Engineer: The target is a viral DUF7352 domain-containing protein: MKTIHRFPLRFIGDTELDLPKSAQVLSLTLHPNGQSMLYCVVDEGDTNKRKVTVRGIMTGEGFELEELGRVPFFLGTLNSLDGFVSHFFITEDTKFHIKRIDHV

The starting minibinder is: QNDEFLTTSENIVLYGAKLAEDPKAKETKKSKERVKFSIRVLKKLAKNAKSKSVRKDAKKVVKKLQ

This is the structural model for those sequences.
């Protein structure tokens, strides 16, 4: 059986998450309370966790592509209520363990 | 401690505060550019953020970064 979990993200910089291994990326959205959220479909009762780092990079912020890892995984873009924009990536070479729900 | 449910503006302030505490923040051209970018965004928050505490904290962090 599947369920949906949410994981708060920092809007800029790195967020380290303990995601269930079954996690599949569903969506990235700004919660009405102003928080950045990653939603994943997961297997109920999945106790197997994997560390995943998500990086928010704001429009206009400089970075090196290598900082995003060997195979960067683009999650999406969020617009804040204050008019700032950040772009989110999984920065580790974890692509083989995390997929978007569209490919299930 | 208190960053688990931060808003976007609070995240930006916290990111700048961490840069201000990092002794390596101005060692490279890349880290200097990151500081410069953070100052620019924090100045916008100091002027325009809805929250008085965010405006105050953004001003403090700008002073530390400069």
């Amino acid at each position: 059986m599947k369920t949906i979990h949410r994981f708060p993200l920092r809007f800029i910089g790195d967020t380290e998450l303990d995601l269930p291994k079954s996690a599949q990326v569903l969506s990235l959205t700004l919660h009405p309370n102003g928080q950045s959220m990653l939603y994943c479909v997961v297997d109920e009762g999945d106790t197997n966790k994997r560390k995943v780092t998500v990086r928010g990079i704001m429009t206009g912020e400089g970075f090196e592509l290598e900082e995003l890892g060997r195979v960067p995984f683009f999650l999406g873009t969020l617009n804040s209520l204050d008019g700032f924009v950040s772009h989110f990536f999984i920065t580790e070479d974890t692509k083989f363990h995390i997929k978007r729900i569209d490919h299930v | 401690q208190n960053d688990e449910f931060l808003t976007t503006s609070e995240n930006i302030v916290l990111y700048g505060a961490k840069l201000a505490e990092d002794p390596k923040a101005k060692e490279t051209k890349k880290s200097k550019e990151r500081v410069k970018f953070s100052i620019r965004v924090l100045k916008k928050l100091a002027k325009n953020a809805k929250s008085k505490s965010v405006r105050k904290d953004a001003k403090k962090v700008v002073k530390k970064l400069q």

Where do they meet?

Analyst: The binder's opening loop and two helices cover the target's Pro8 to Gly13, Met58 to Glu67 and Ser80 to Phe84 stretches, plus Gly34 and Gln35. All structures and binding effects here are computed estimates awaiting experimental confirmation.

Engineer: Binder Asn11 packs on target Arg10 and Phe11 and hydrogen-bonds to Phe11's backbone, while binder Val41 rests on target Met58 and Phe84. Can N11K+V41A out-bind the start?

Analyst: No, it is predicted to fall far short, with no reliable pose. Lysine may be repelled by Arg10, and alanine offers less nonpolar surface; either could be responsible.

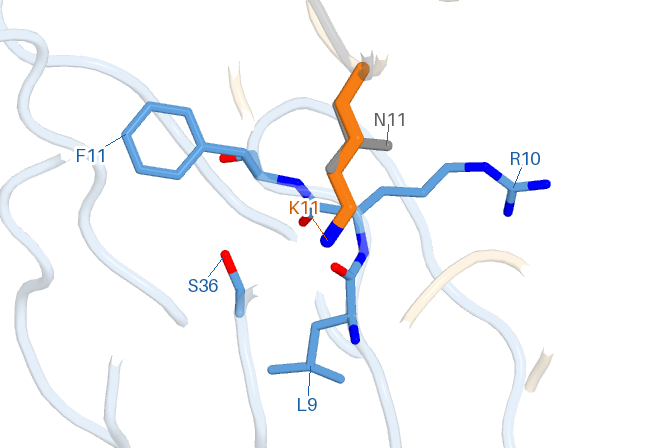
N11K, overlaid on the earlier pose near target Arg10 and Phe11, with the old side chain gray, the new orange and target residues blue. The close-ups each come from a single predicted structure, whose polar contacts are dashed; the discussion ignores those that don't recur across predictions.

Engineer: Binder Phe5 contacts target Pro8 and Gln35, and binder Phe37 lies against target Met58, Gly60 and Glu61. What would you expect from F5S+F37S?

Analyst: Expect much weaker binding. No convincing complex forms, plausibly because small polar serines cannot replace the rings' packing.

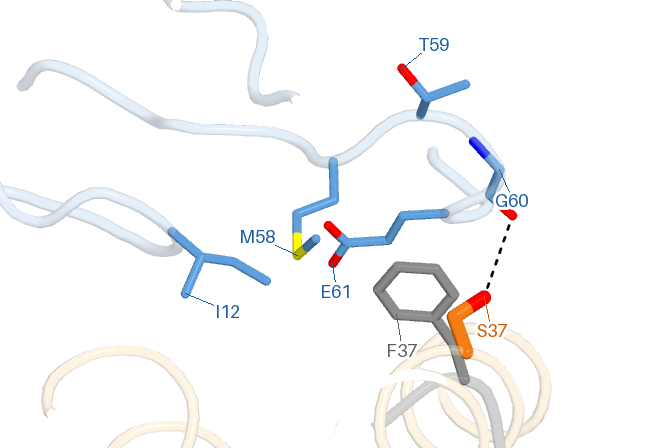
F37S beside target Met58, Gly60 and Glu61.

Engineer: F37Y+R40Q changes that same Phe37 and binder Arg40, which grazes target Gly60. Summarise the binding consequence.

Analyst: Greatly reduced predicted binding, and an uncertain placement. Tyrosine's hydroxyl may not fit there, or the arginine may matter more than its light contact suggests.

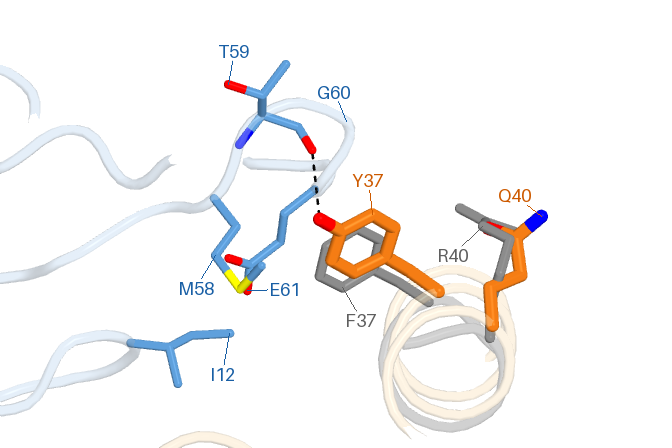
F37Y+R40Q around target Met58 to Glu61.

Engineer: Binder Leu6 brushes target Gly34 and Gln35. Does L6I+V41T, which also changes the valine on Met58 and Phe84, weaken or strengthen association?

Analyst: It weakens it in the model. Thr41 keeps Phe84 but loses Met58, and binder Asp3 loses its salt bridge to target Arg10. A hydroxyl may suit the greasy patch poorly, though the loop edit could also be to blame.

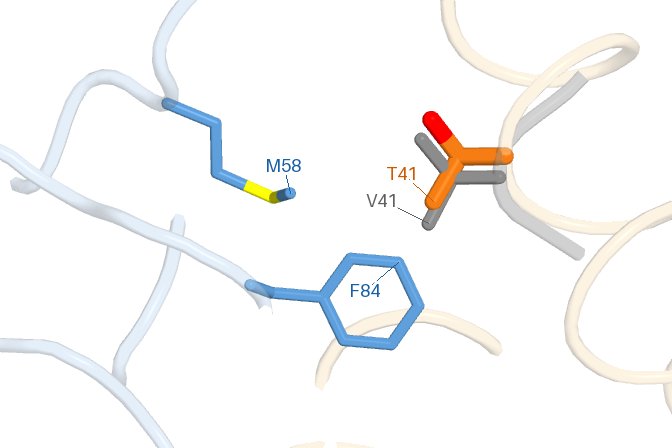
V41T with target Met58 and Phe84.

Engineer: Binder Tyr15 packs on target Ile12 and Gly13 and hydrogen-bonds to target Glu61; binder Leu45 touches target Phe84. Is Y15Q+L45M predicted to strengthen or weaken binding?

Analyst: Predicted to weaken it. Met45 still reaches Phe84, but Gln15 retains only target Ile12, suggesting that tyrosine's reach is missed.

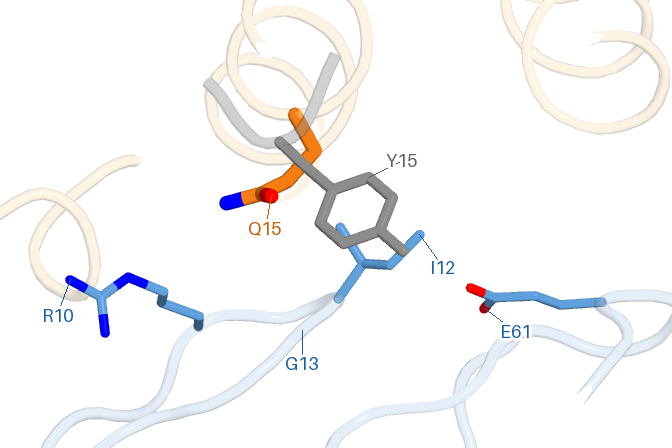
Y15Q near target Ile12, Gly13 and Glu61.

Engineer: F5Y+N11V alters the binder's ring on target Pro8 and its amide bonded to target Phe11. Can it beat the start?

Analyst: No, it is predicted to bind far worse and finds no dependable pose. Valine's side chain cannot make that hydrogen bond, a possible cause alongside Tyr5.

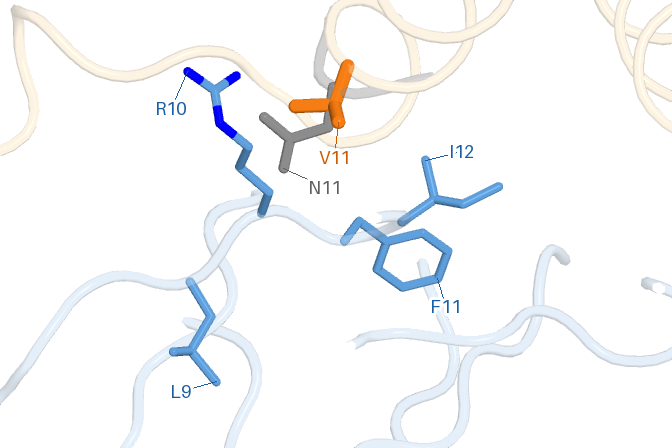
N11V beside target Arg10 and Phe11.

Engineer: Binder Arg34 forms a salt bridge with target Glu67. What would you expect from N11Q+R34K, which also changes the asparagine on Phe11?

Analyst: Expect stronger binding, probably. Gln11 keeps the bond to Phe11's backbone, Lys34 pairs with target Glu61 instead, and binder Asp3 and Glu4 gain packing on target Arg10. Preserving amide and charge in new geometries may help, though the credit cannot be divided. This becomes the current lead.

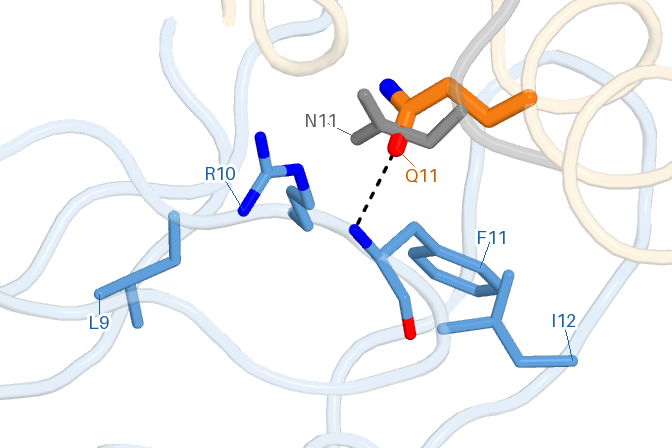
N11Q alongside target Leu9 to Ile12.

Engineer: Here binder Arg40 hydrogen-bonds to target Gly60's backbone, and binder Phe37 still covers Met58, Gly60 and Glu61. Summarise the effect of F37G+R40V.

Analyst: Sharply reduced predicted binding, without a trustworthy pose. Both contacting side chains are gone, and glycine may also loosen the helix.

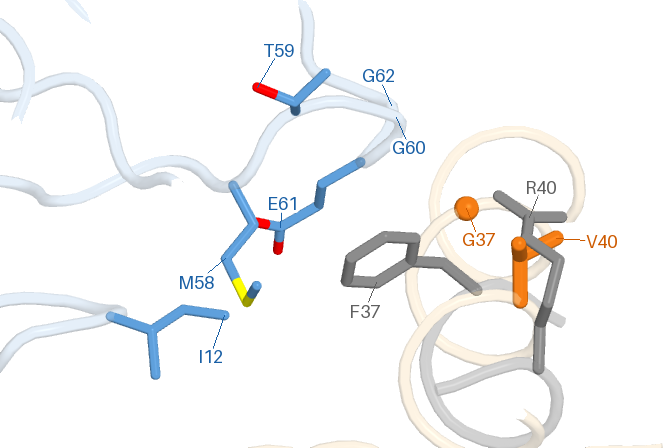
F37G+R40V facing target Met58 to Gly62.

Engineer: Binder Phe5 now only skims target Gln35. Does F5N+F37E, also replacing the ring on Met58 and Glu61, weaken or strengthen association?

Analyst: It greatly weakens the modelled association, leaving the pose unresolved. Glu37 would put negative charge beside target Glu61 while giving up aromatic packing, which seems the likelier problem.

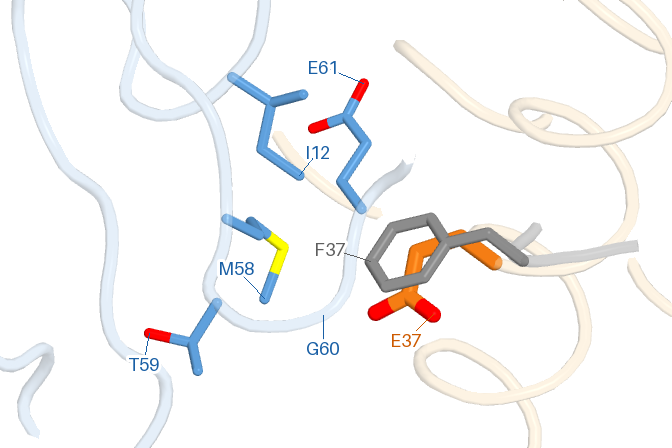
F37E near target Met58 and Glu61.

Engineer: Binder Ile12 packs on target Met58 and Phe84, and binder Lys34 pairs with Glu61. Which way is I12S+K34Q predicted to move binding?

Analyst: Predicted to weaken it severely, with no settled complex. Removing a hydrophobic anchor and a salt bridge together probably costs too much.

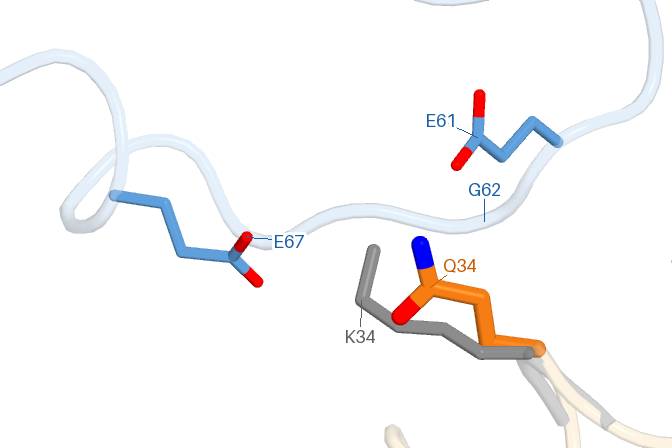
K34Q, overlaid on the earlier pose, with target Glu61, Gly62 and Glu67.

Engineer: Binder Asp3 has its salt bridge to target Arg10, and binder Leu45 sits on target Phe84. Can D3N+L45T out-bind the current lead?

Analyst: No, it falls far short in the prediction. Asn3 makes no lasting contact, binder Glu4 loses target Pro8 to Arg10, and Thr45 scarcely reaches Phe84. The charge may have been holding the loop down.

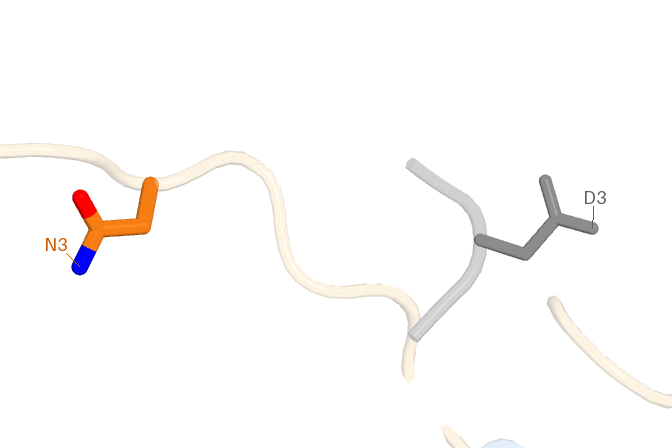
D3N, with the old binder overlaid on the new pose and no target residue close enough to draw.

Engineer: Binder Ser9 hydrogen-bonds to target Asp82, including through the backbone, and binder Tyr15 bonds to Glu61. What would you expect from S9N+Y15F?

Analyst: Expect weaker binding, likely. Asn9 still bonds to Asp82 but loses the backbone link, and Phe15 loses target Glu61 and Gly13. Tyrosine's hydroxyl may therefore matter, although the edits are not separated.

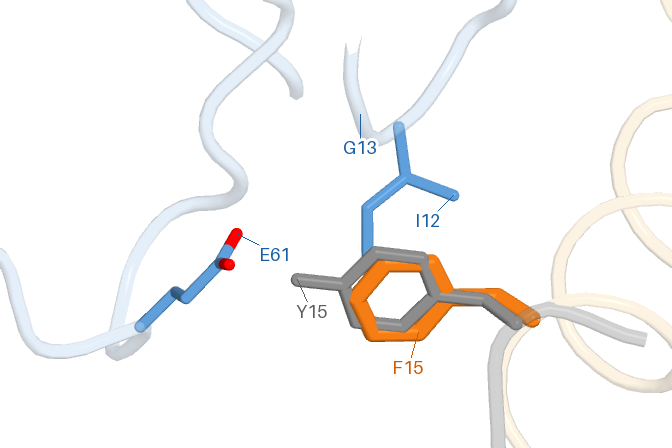
Y15F beside target Ile12, Gly13 and Glu61.

Engineer: Binder Thr8 packs on target Phe11, Ser80, Asp82 and Phe84. Summarise T8S+Y15H, which also changes the tyrosine bridging Gly13 and Glu61.

Analyst: Much reduced predicted binding. Ser8 keeps only Phe11, His15 keeps only target Ile12, and binder Ser9 loses its backbone bond to Asp82. The Glu61 bond disappears with each tyrosine replacement, so serine need not be the culprit.

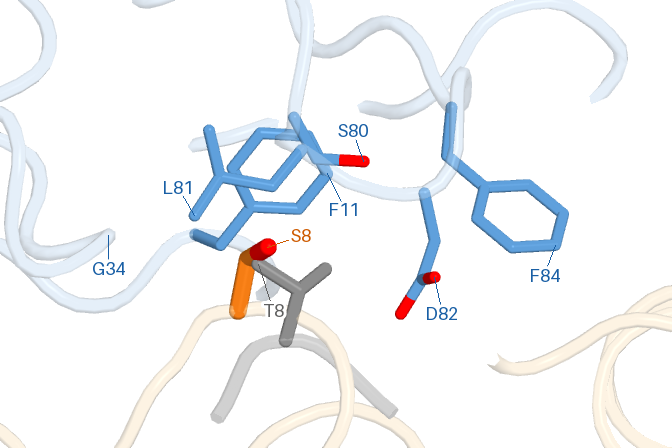
T8S among target Phe11, Ser80, Asp82 and Phe84.

Engineer: T8A+E33S changes that same threonine and binder Glu33, which has no stable target contact. Does it weaken or strengthen association?

Analyst: It strengthens it, by prediction. Ala8 touches only Phe11 and Ser33 grazes target Gly62, but binder Lys34 gains a bond to Gly62's backbone and binder Lys30 packs on Glu67. Removing a negative charge near the target's glutamates may let the second helix settle closer. Both edits join the current lead.

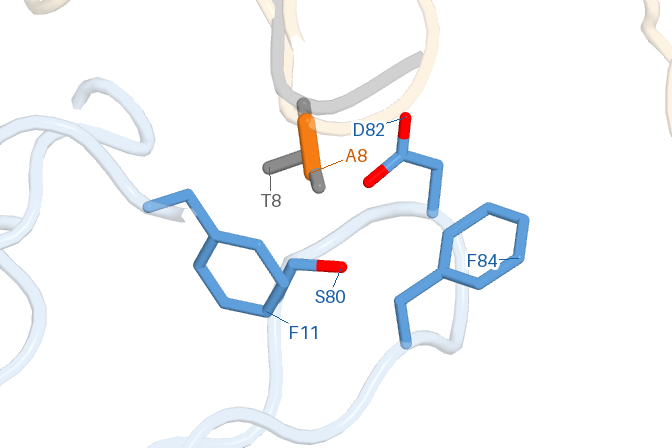
T8A facing target Phe11, Ser80, Asp82 and Phe84.

Engineer: Binder Glu4 lies along target Pro8, Leu9 and Arg10, and binder Ala8 touches Phe11. Is E4T+A8S predicted to strengthen or weaken binding?

Analyst: Predicted to strengthen it. The packing stays, while Thr4 hydrogen-bonds to target Gln35 and Ser8 to target Ser80. Small hydroxyl side chains seem able to add bonds without crowding. This is now the current lead.

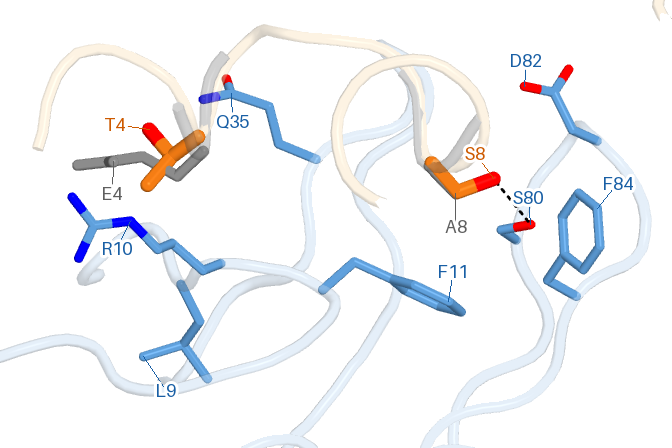
E4T+A8S with target Arg10, Phe11, Gln35 and Ser80.

Engineer: S8T+I12L changes the binder's serine on Phe11 and Ser80 and its isoleucine on Met58 and Phe84. Can it out-bind the current lead?

Analyst: No, it is predicted to fall short. Yet Thr8 keeps Ser80 and adds Asp82 and Phe84, while Leu12 adds target Ile12. The contacts do not explain the loss.

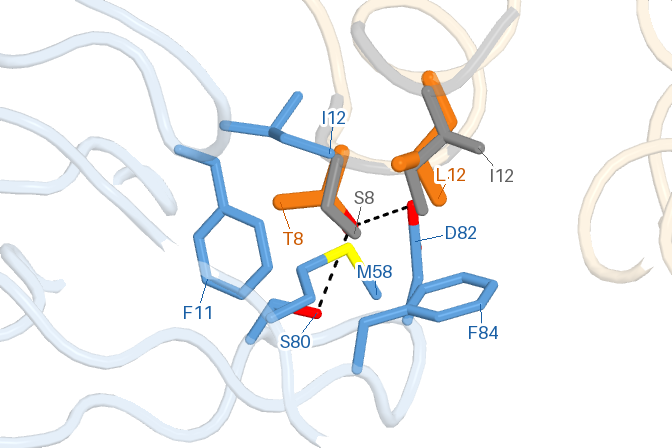
S8T+I12L near target Phe11, Met58, Ser80 and Phe84.

Engineer: Binder Thr7 lightly touches target Asp82, and binder Lys34 holds Glu61 and Gly62. What would you expect from T7E+K34Y?

Analyst: Expect far weaker binding. Glu7 sits close to the like-charged Asp82, and binder Ser8 and Ser9 lose bonds to Ser80 and Asp82. Tyr34 packs on Glu61 and hydrogen-bonds to Glu67 but forms no salt bridge. Both edits probably worsen the charge match.

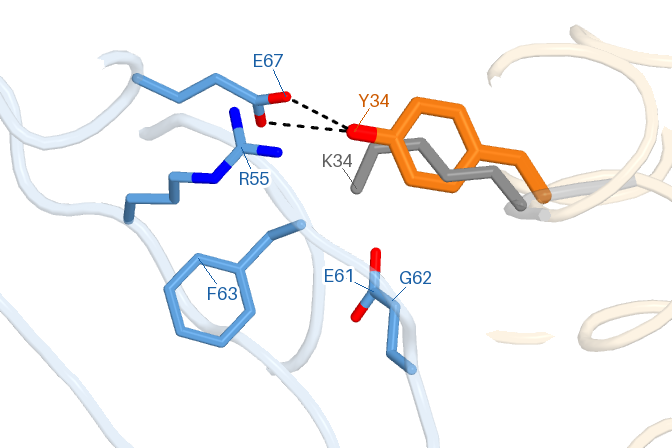
K34Y among target Glu61, Gly62 and Glu67.

Engineer: Which design comes out best overall?

Analyst: The mutant carrying E4T+T8S+N11Q+E33S+R34K relative to the start. It has a confidently modelled interface and far better predicted binding: QNDTFLTSSEQIVLYGAKLAEDPKAKETKKSKSKVKFSIRVLKKLAKNAKSKSVRKDAKKVVKKLQ

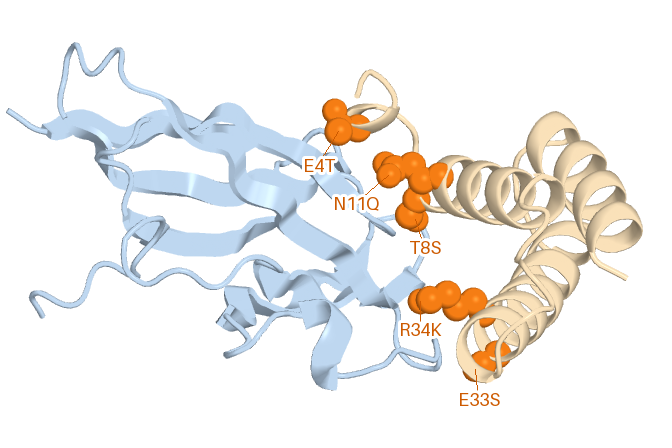
The final complex, with the target pale blue, the binder pale orange and side chains that differ from the start as orange spheres.

Engineer: So what does this target want from a binder?

Analyst: The predictions favor a hydrophobic center: binder Ile12, Phe37, Val41 and Leu45 over the target's Met58 and Phe84 patch. Around it they favor hydrogen bonds, from binder Thr4 to target Gln35, Ser8 to Ser80, Ser9 to Asp82, an amide at position 11 to Phe11's backbone, and Tyr15 to Glu61. Charges should be complementary, with binder Asp3 at target Arg10, and binder Lys30 and Lys34 at target Glu67 and Glu61.

They disfavor replacing binder Phe37 or Tyr15, making the center smaller or more polar, and placing acids beside target Asp82 or Glu61. Extra contacts alone do not guarantee a predicted gain. Since every mutant pairs two edits, each single-position preference remains an inference.